Mutating a minibinder against a Dermacoccus Aha1-like domain

A tyrosine on one of the target's helices marks this site, with small hydrophobic residues beside it and arginine-rich loops around it. The target is the Activator of Hsp90 ATPase homologue 1/2-like C-terminal domain-containing protein from Dermacoccus, possibly just one domain of it. All structures and binding changes here came from computer prediction, and none was measured.

Target sequence: MDKITLTHDVPVPPAAAFYLFVGEIGKWWPPLQTPDPARHAGVVIEARPGGTVSFRIGGEDRAWGEVVSVDLRSSIVFDCWRRGEHRHPSRVSVRFSDSEWGTRVTFEHDGWDDDNAGARARYGDWPLILAEFVAHTRRHARGIRVAARDPRGVA

Starting minibinder, 66 residues: PRGLTPEDREEIRYLKQIMEDSRKEVQAIVASGDTSAAAQQRIKNLYTEIKIAHFFINVIRAQAAQ

Predicted structure:
């Protein structure tokens, strides 16, 4: 079963791309790509190991992932069961690296095996979802100067 | 919880400095009376920079509290 890999260049620095992806996911996530679009109220990532990735639906949170690791400004990794694979979670990795004109965002979704193959078949919507993220970054492109600090580098 | 490391504290101090400098620049633009489209865009960017810095402070604190 094939790893899902999507790569986008976005016109903001890596720190801004990380923030826009993680901190503002509820602003750009398309409402039709949720379990109950009529009652959809948000998407939240608690950006720490053990934090939840959830939909907010009708005043309740419905978890669909759990954060495994956060490398500040550089990556977030979370276990994923957005398509019902809670017993055999898949894994999402989002990496943010410098590029000539901003940030290269590398989205990967893997951890597929016989026990979650049925869920794998239902993840064809990531290209549509990430297109909304890319559009969101373009609305913030001009003049952002966030002084990014690489956690692995010396300040 | 591991608590804030010396590196964490230095990073938070740096992020707070970004927020303070950004706020001061917004105040200076407002005080100058410049309402041009370029000035308005600069103010929006400065508020975005404040939001980004605040977000990273919260992430650092959340990781230190795990």
């Amino acid at each position: 079963m094939d790893k899902i890999t999507l790569t986008h260049d976005v016109p903001v620095p890596p720190a801004a791309a990380f923030y826009l992806f993680v901190g503002e996911i509820g602003k750009w996530w398309p409402p039709l790509q949720t379990p109950d679009p009529a009652r959809h109220a948000g998407v939240v990532i608690e950006a720490r190991p053990g934090g939840t990735v959830s939909f907010r639906i009708g005043g309740e949170d419905r978890a669909w992932g759990e954060v495994v690791s956060v490398d500040l400004r550089s990556s977030i990794v979370f276990d994923c069961w957005r398509r019902g694979e809670h017993r055999h979670p898949s894994r999402v990795s989002v990496r943010f690296s410098d590029s000539e004109w901003g940030t290269r965002v590398t989205f990967e979704h893997d951890g597929w095996d016989d026990d979650n193959a049925g869920a794998r078949a239902r993840y064809g919507d990531w290209p549509l979802i990430l297109a909304e993220f890319v559009a969101h970054t373009r609305r913030h492109a001009r003049g952002i100067r966030v002084a990014a600090r690489d956690p692995r580098g010396v300040a | 919880p591991r608590g804030l490391t010396p590196e964490d504290r230095e990073e938070i101090r740096y992020l707070k400095q970004i927020m303070e400098d950004s706020r001061k620049e917004v105040q200076a633009i407002v005080a100058s009376g410049d309402t041009s489209a370029a000035a308005q865009q600069r103010i929006k960017n400065l508020y975005t920079e404040i939001k980004i810095a605040h977000f990273f402070i919260n992430v650092i604190r959340a990781q230190a509290a795990q």

The binder's second helix lay across target Tyr19 and the loops around Leu72 and Ile144, while its first helix reached target Arg73, Ala147 and Arg149. Every mutation below was made in the binder and compared with the current lead, meaning the best design up to that point.

The first step was Arg42→Met, in the second helix, where the arginine sat near the like charge of target Arg145. Predicted binding was about the same, and the mutation was not kept. Methionine made no steady contact, so the repulsion it removed had probably been minor.

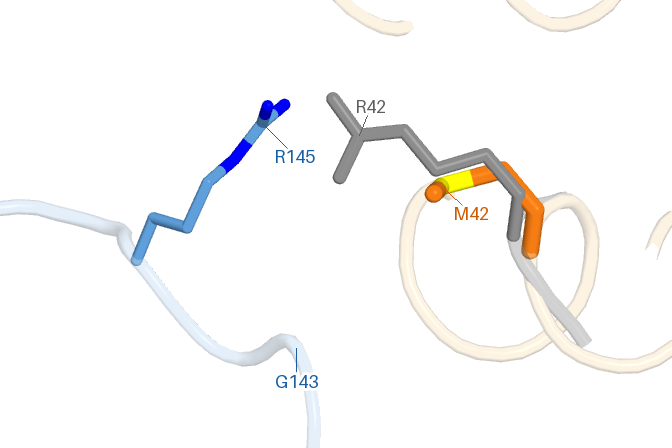
Arg42→Met near target Gly143 and Arg145, with the old side chain in gray, the new one in orange and target residues in blue. Dashes in these pictures mark polar contacts in a single prediction; the discussion ignores those that don't recur across predictions.

Gln66→Trp changed the binder's terminal residue, which rested on target Pro49. It came out level in the prediction and was set aside. Tryptophan rested on the same proline, apparently gaining little from its size. Elsewhere, binder Leu15 and Phe56 picked up target Ala148, while binder Glu49 lost target Val146.

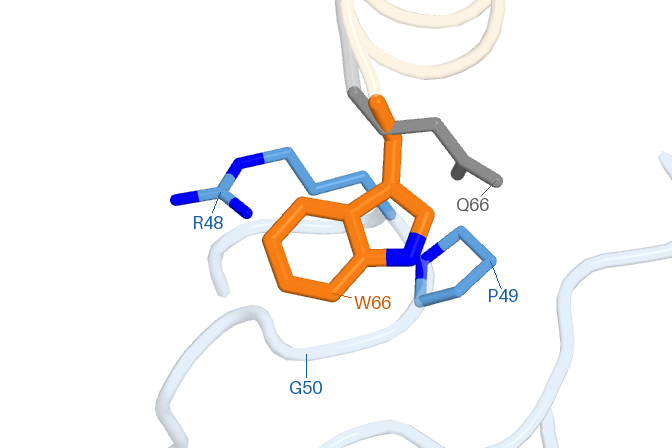
Gln66→Trp beside target Arg48, Pro49 and Gly50.

Next came Glu11→Val with Glu49→Tyr. Glu11, in the first helix, formed salt bridges with target Arg73 and Arg149. Glu49, in the second, hydrogen-bonded to the backbone of target Arg145 and lay against that residue and Val146. The pair was predicted to impair binding severely and was dropped. The model could not place this variant reliably. Removing two acids from a basic surface was a plausible cause, but their shares could not be separated.

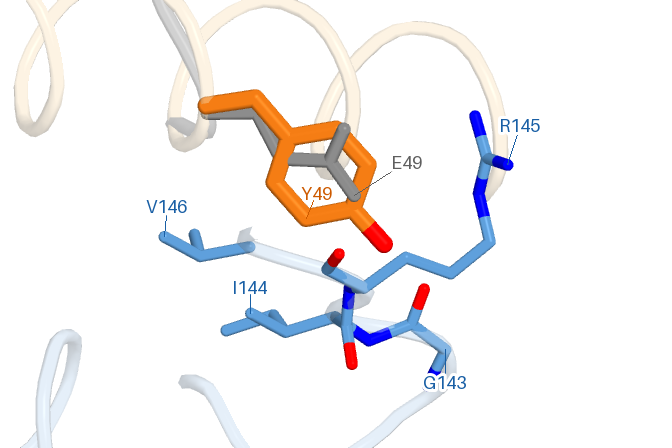
Glu49→Tyr laid onto the earlier design's pose, with target Gly143, Ile144, Arg145 and Val146.

Ser22→His replaced a first-helix residue that had no steady contact with the target. The variant was predicted to bind better and became the current lead. Histidine made no steady contact either, so the contacts did not explain the gain.

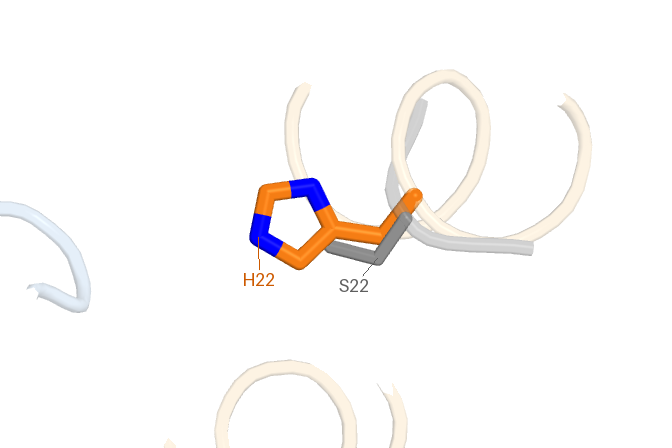
Ser22→His, with no target residue close enough to be drawn.

Glu11→Asp shortened a side chain that, in this lead, paired with target Arg73, touched Pro151 and sat near the like charge of Asp150. It came out far behind in the prediction and was discarded. Aspartate paired with target Arg152 instead. The charge was unchanged, which suggested that glutamate's extra methylene was needed to reach Arg73.

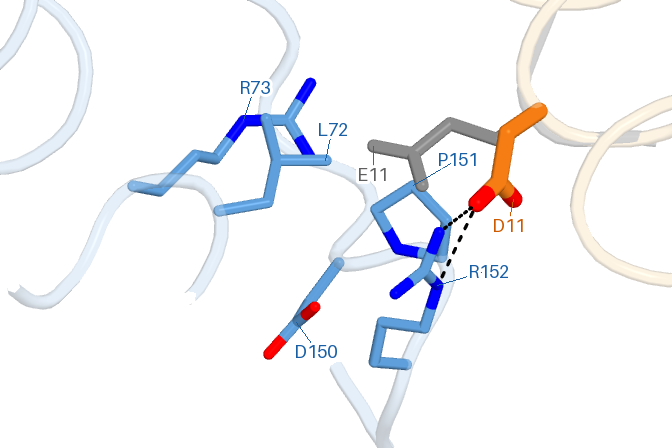
Glu11→Asp among target Leu72, Arg73, Asp150, Pro151 and Arg152.

Glu49→Asp shortened the glutamate that bonded to the backbone of target Arg145 and leaned on Val146. This was a much poorer predicted binder, so Glu49 stayed. Aspartate lost both interactions and only grazed target Ile144. It was probably too short to fit against the loop in the same way, and it also favors helices less than glutamate does.

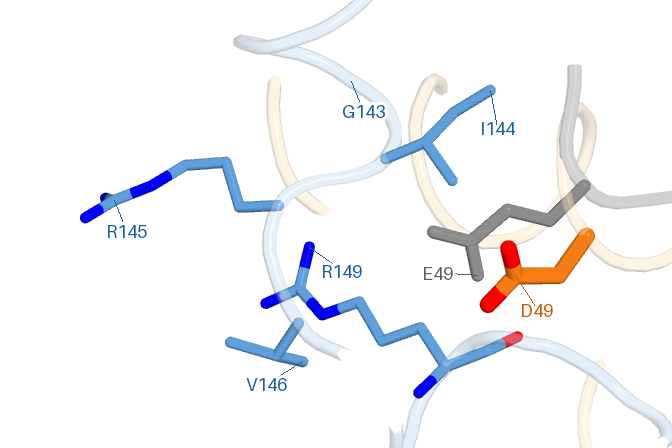
Glu49→Asp beside target Gly143 through Val146 and Arg149.

Gln63→Val came near the end of the second helix, where glutamine lay against target Arg48. The prediction hardly moved, and the lead stood. Valine touched target Pro49 instead, seemingly trading one peripheral contact for a comparable one.

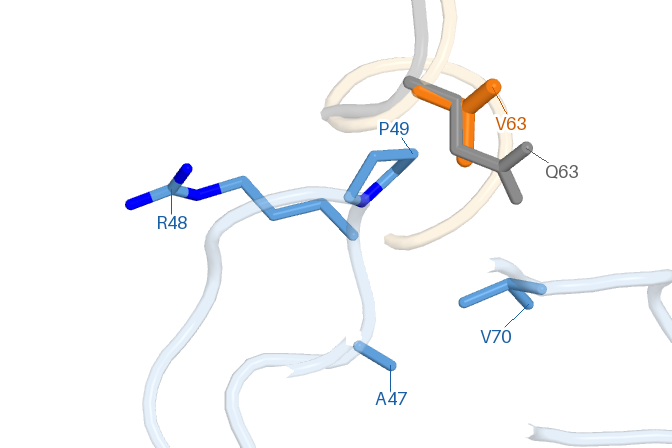
Gln63→Val near target Ala47, Arg48, Pro49 and Val70.

The following step combined Glu49→Ala with Ile52→Leu. Glu49 held the loop at target Arg145 and Val146, and Ile52 nestled against target Ala16, Tyr19 and Val146. The variant was predicted to bind far worse and was not kept. No trustworthy pose emerged. Losing the glutamate might have been enough, given the aspartate result, so leucine at 52 could not be judged separately.

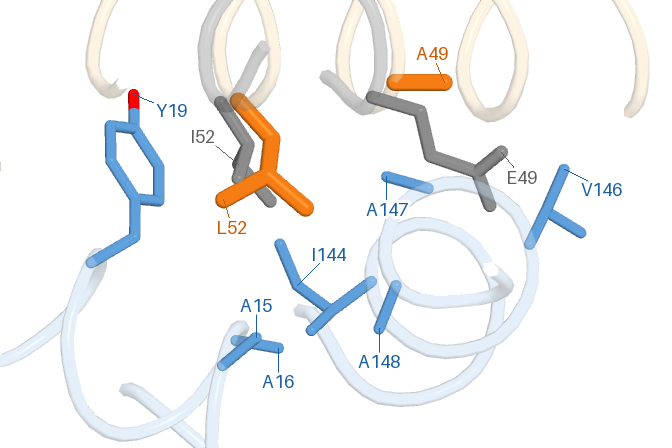
Ile52→Leu and Glu49→Ala, with target Ala15, Ala16, Tyr19, Ile144 and Val146 through Ala148.

Gln41→Lys was paired with Glu49→Met. Gln41, in the second helix, only brushed target Arg142, while Glu49 had its backbone hydrogen bond and its contact with target Val146. Together they were predicted to impair binding greatly, and both were dropped. The binder shifted: methionine lay on target Ala147, lysine pressed against the like-charged Arg142, and binder Gln63 lost target Arg48. Either the added repulsion or the missing hydrogen bond could have contributed.

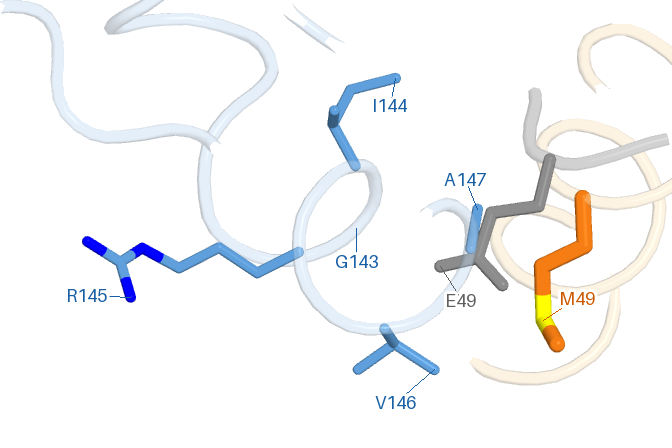
Glu49→Met against the target loop from Gly143 to Ala147.

Glu49→Asn put a shorter, neutral amide in place of the acid touching target Arg145 and Val146. The prediction put it far behind the current lead, which was retained. Asparagine kept the hydrogen bond to the Arg145 backbone but lost the packing. That bond alone was evidently insufficient, and since aspartate had shown the same for charge alone, the position probably needed glutamate's length as well as its polar tip.

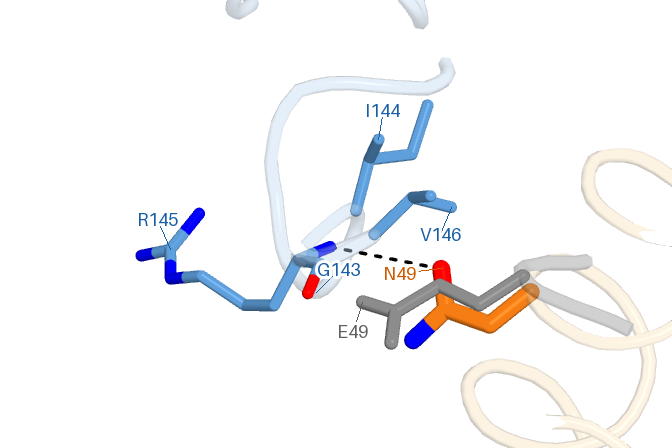
Glu49→Asn beside target Gly143, Ile144, Arg145 and Val146.

Ala62→Glu altered a small second-helix residue resting on target Arg48. It was predicted to bind worse and was left out. Glutamate still lay against the arginine but formed no salt bridge, so it may have added bulk and a desolvation cost with nothing in return.

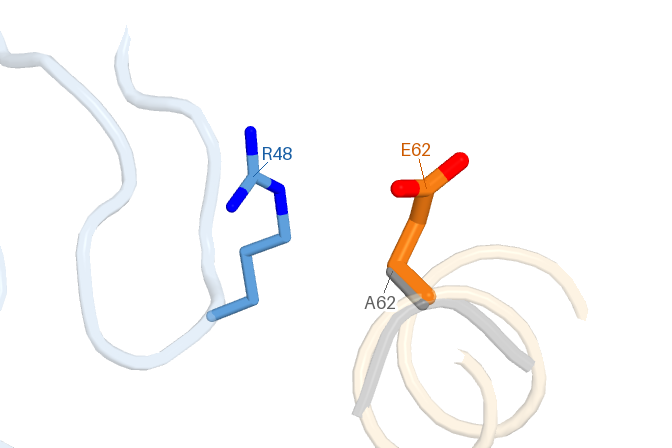
Ala62→Glu next to target Arg48.

Thr48→Leu changed a second-helix residue that touched target Ile144. This mutation was predicted to improve binding and joined His22 in the current lead. Leucine kept Ile144 and also reached target Tyr19 and His140. A larger nonpolar side chain likely filled the space between these residues better than threonine, and leucine also suits a helix well.

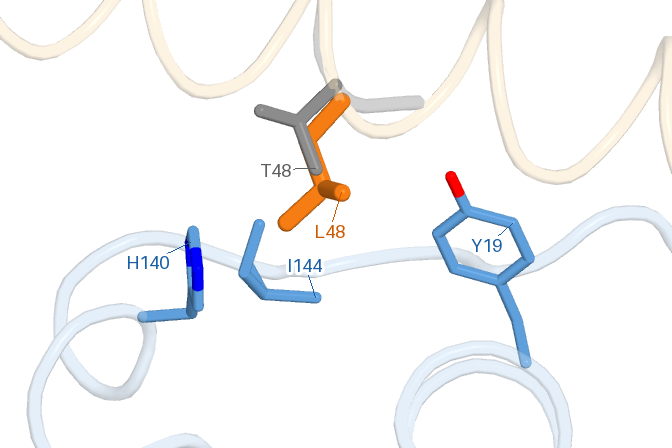
Thr48→Leu among target Tyr19, His140 and Ile144.

Phe56→Gln and Gln63→Leu were then made together. Phe56 sat against target Ala15, Phe18, Leu72, Arg73 and Ala148. Gln63 touched target Arg48 and, in this lead, hydrogen-bonded to the backbone of Val70. The double mutant came out ahead in the prediction and took over as the current lead. Gln56 stayed against Leu72 and Arg73 and gained a hydrogen bond to the arginine, while Leu63 covered target Arg48 and Pro49. Binder Ile52 now reached target Ala15, and binder Glu11 switched a salt bridge from target Arg152 to Arg149, moving away from Asp150 as binder Glu10 approached it. A polar partner for Arg73 and a broader nonpolar contact at the helix end were both plausible benefits, but neither mutation was tested alone.

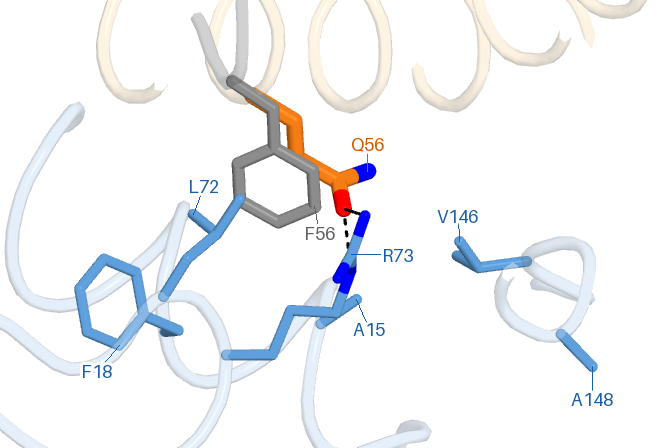
Phe56→Gln among target Ala15, Phe18, Leu72, Arg73, Val146 and Ala148.

Another step joined Arg13→Glu with Asn45→Ser. Arg13, in the first helix, had no steady target contact. Asn45, in the second, hydrogen-bonded to the backbone of target Arg142 and touched Ile144. Predicted binding was essentially unchanged, and neither was adopted. Glu13 stayed clear of the target, Ser45 only skimmed its neighbors, and binder Glu10 no longer sat near target Asp150. The asparagine's hydrogen bond seemed dispensable, unless the other changes offset its loss.

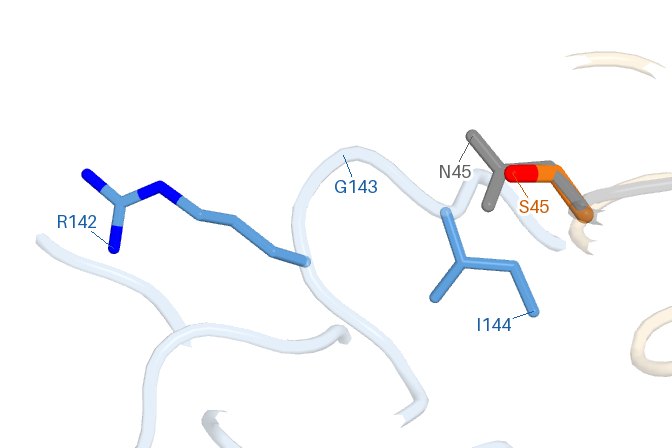
Asn45→Ser beside target Arg142, Gly143 and Ile144.

Glu11→Lys went in with Leu63→Arg. Glu11 bridged target Arg73 and Arg149, and Leu63 lay on target Arg48 and Pro49. The result was a far poorer predicted binder and was discarded. Lysine found no steady contact, Arg63 only grazed target Val70 and Leu72, and binder Glu10 left the vicinity of target Asp150. Both mutations brought positive charge toward arginines. The lost salt bridges fitted the earlier sensitivity of position 11, though Arg63 may have contributed too.

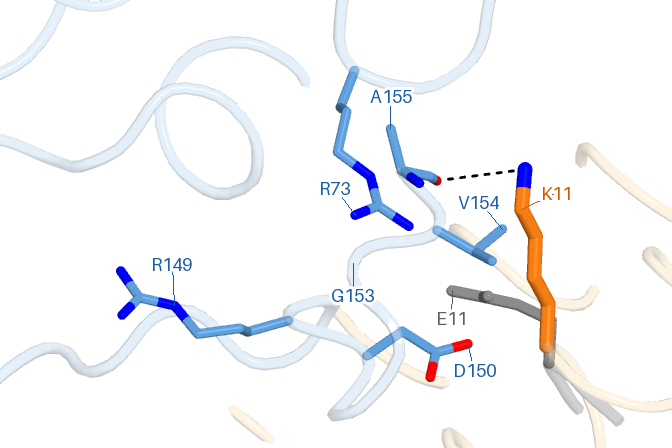
Glu11→Lys near target Arg73, Arg149, Asp150 and Gly153 through Ala155.

Glu10→Arg was combined with Lys51→Ile. Glu10, in the first helix, paired with target Arg152 while sitting near Asp150, and Lys51, in the second, was close to the like charge of target Lys27. The variant came out behind in the prediction, so the lead held. Ile51 settled on target Tyr19, but Arg10 made no steady contact and binder Glu11 lost target Arg149. The missing salt bridges may have outweighed the new packing, although the two mutations were not separated.

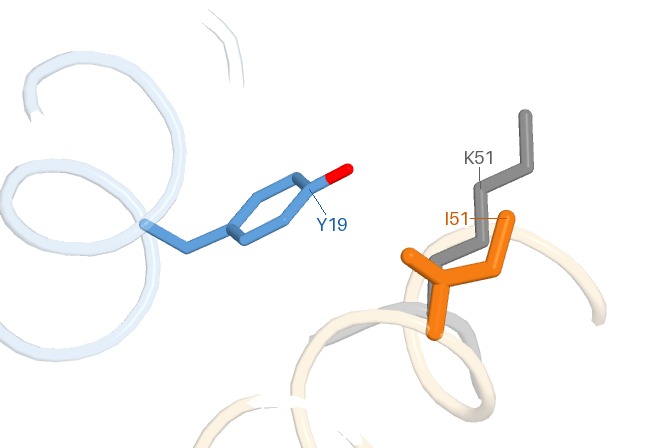
Lys51→Ile next to target Tyr19.

Arg13→Glu was also tried alone, again replacing a residue with no steady target contact. It was predicted to bind about as well as the current lead and was not kept. Glutamate made no steady contact, and binder Glu10 again moved away from target Asp150. Charge here seemed to matter little, which suggested that Asn45→Ser had also been roughly neutral.

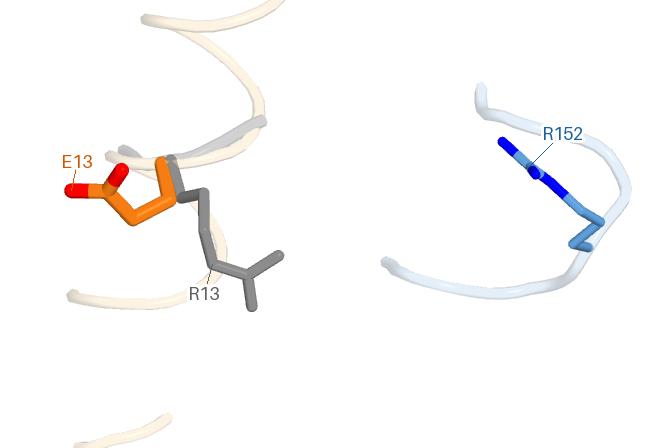
Arg13→Glu near target Arg152.

The best design overall carried Ser22→His, Thr48→Leu, Phe56→Gln and Gln63→Leu. It was predicted to bind far better than the starting design, and its interface was modelled with confidence.

Final sequence: PRGLTPEDREEIRYLKQIMEDHRKEVQAIVASGDTSAAAQQRIKNLYLEIKIAHFQINVIRALAAQ

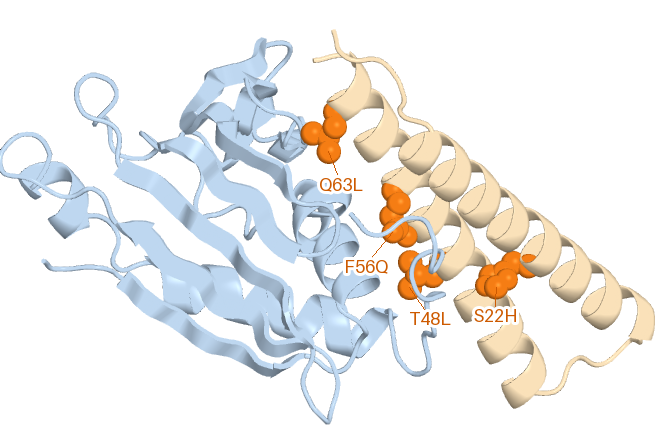
The whole final complex, with the target in pale blue, the binder in pale orange and the side chains that differ from the start as orange spheres.

For this target, the predictions favored a nonpolar stripe along the binder's second helix: Leu48 between target Tyr19 and Ile144, Ile52 against Ala15, Ala16, Tyr19 and Val146, and Phe55 over Phe18, Tyr19, Val22 and Gly23. Binder Val59 and Ile60 continued it onto target Leu72, and Tyr14 in the first helix lay on the loop at target Ala147. Of these, only position 48 was tested alone. The predictions also favored polar Gln56 beside target Arg73 together with Leu63 on target Arg48 and Pro49, a small alanine over glutamate at 62 and, for no evident reason, histidine at 22.

The clearest predicted preference was for full-length glutamates at binder positions 11 and 49, the former pairing with target Arg73 and Arg149 and the latter fitting against the Arg145 backbone. Every variant that replaced either fell far behind, even with aspartate. The predictions argued against shortening those side chains and, from combined mutations only, against adding positive charge facing the target's arginines. Binder positions 13, 42, 45 and 66 appeared tolerant of the substitutions tried.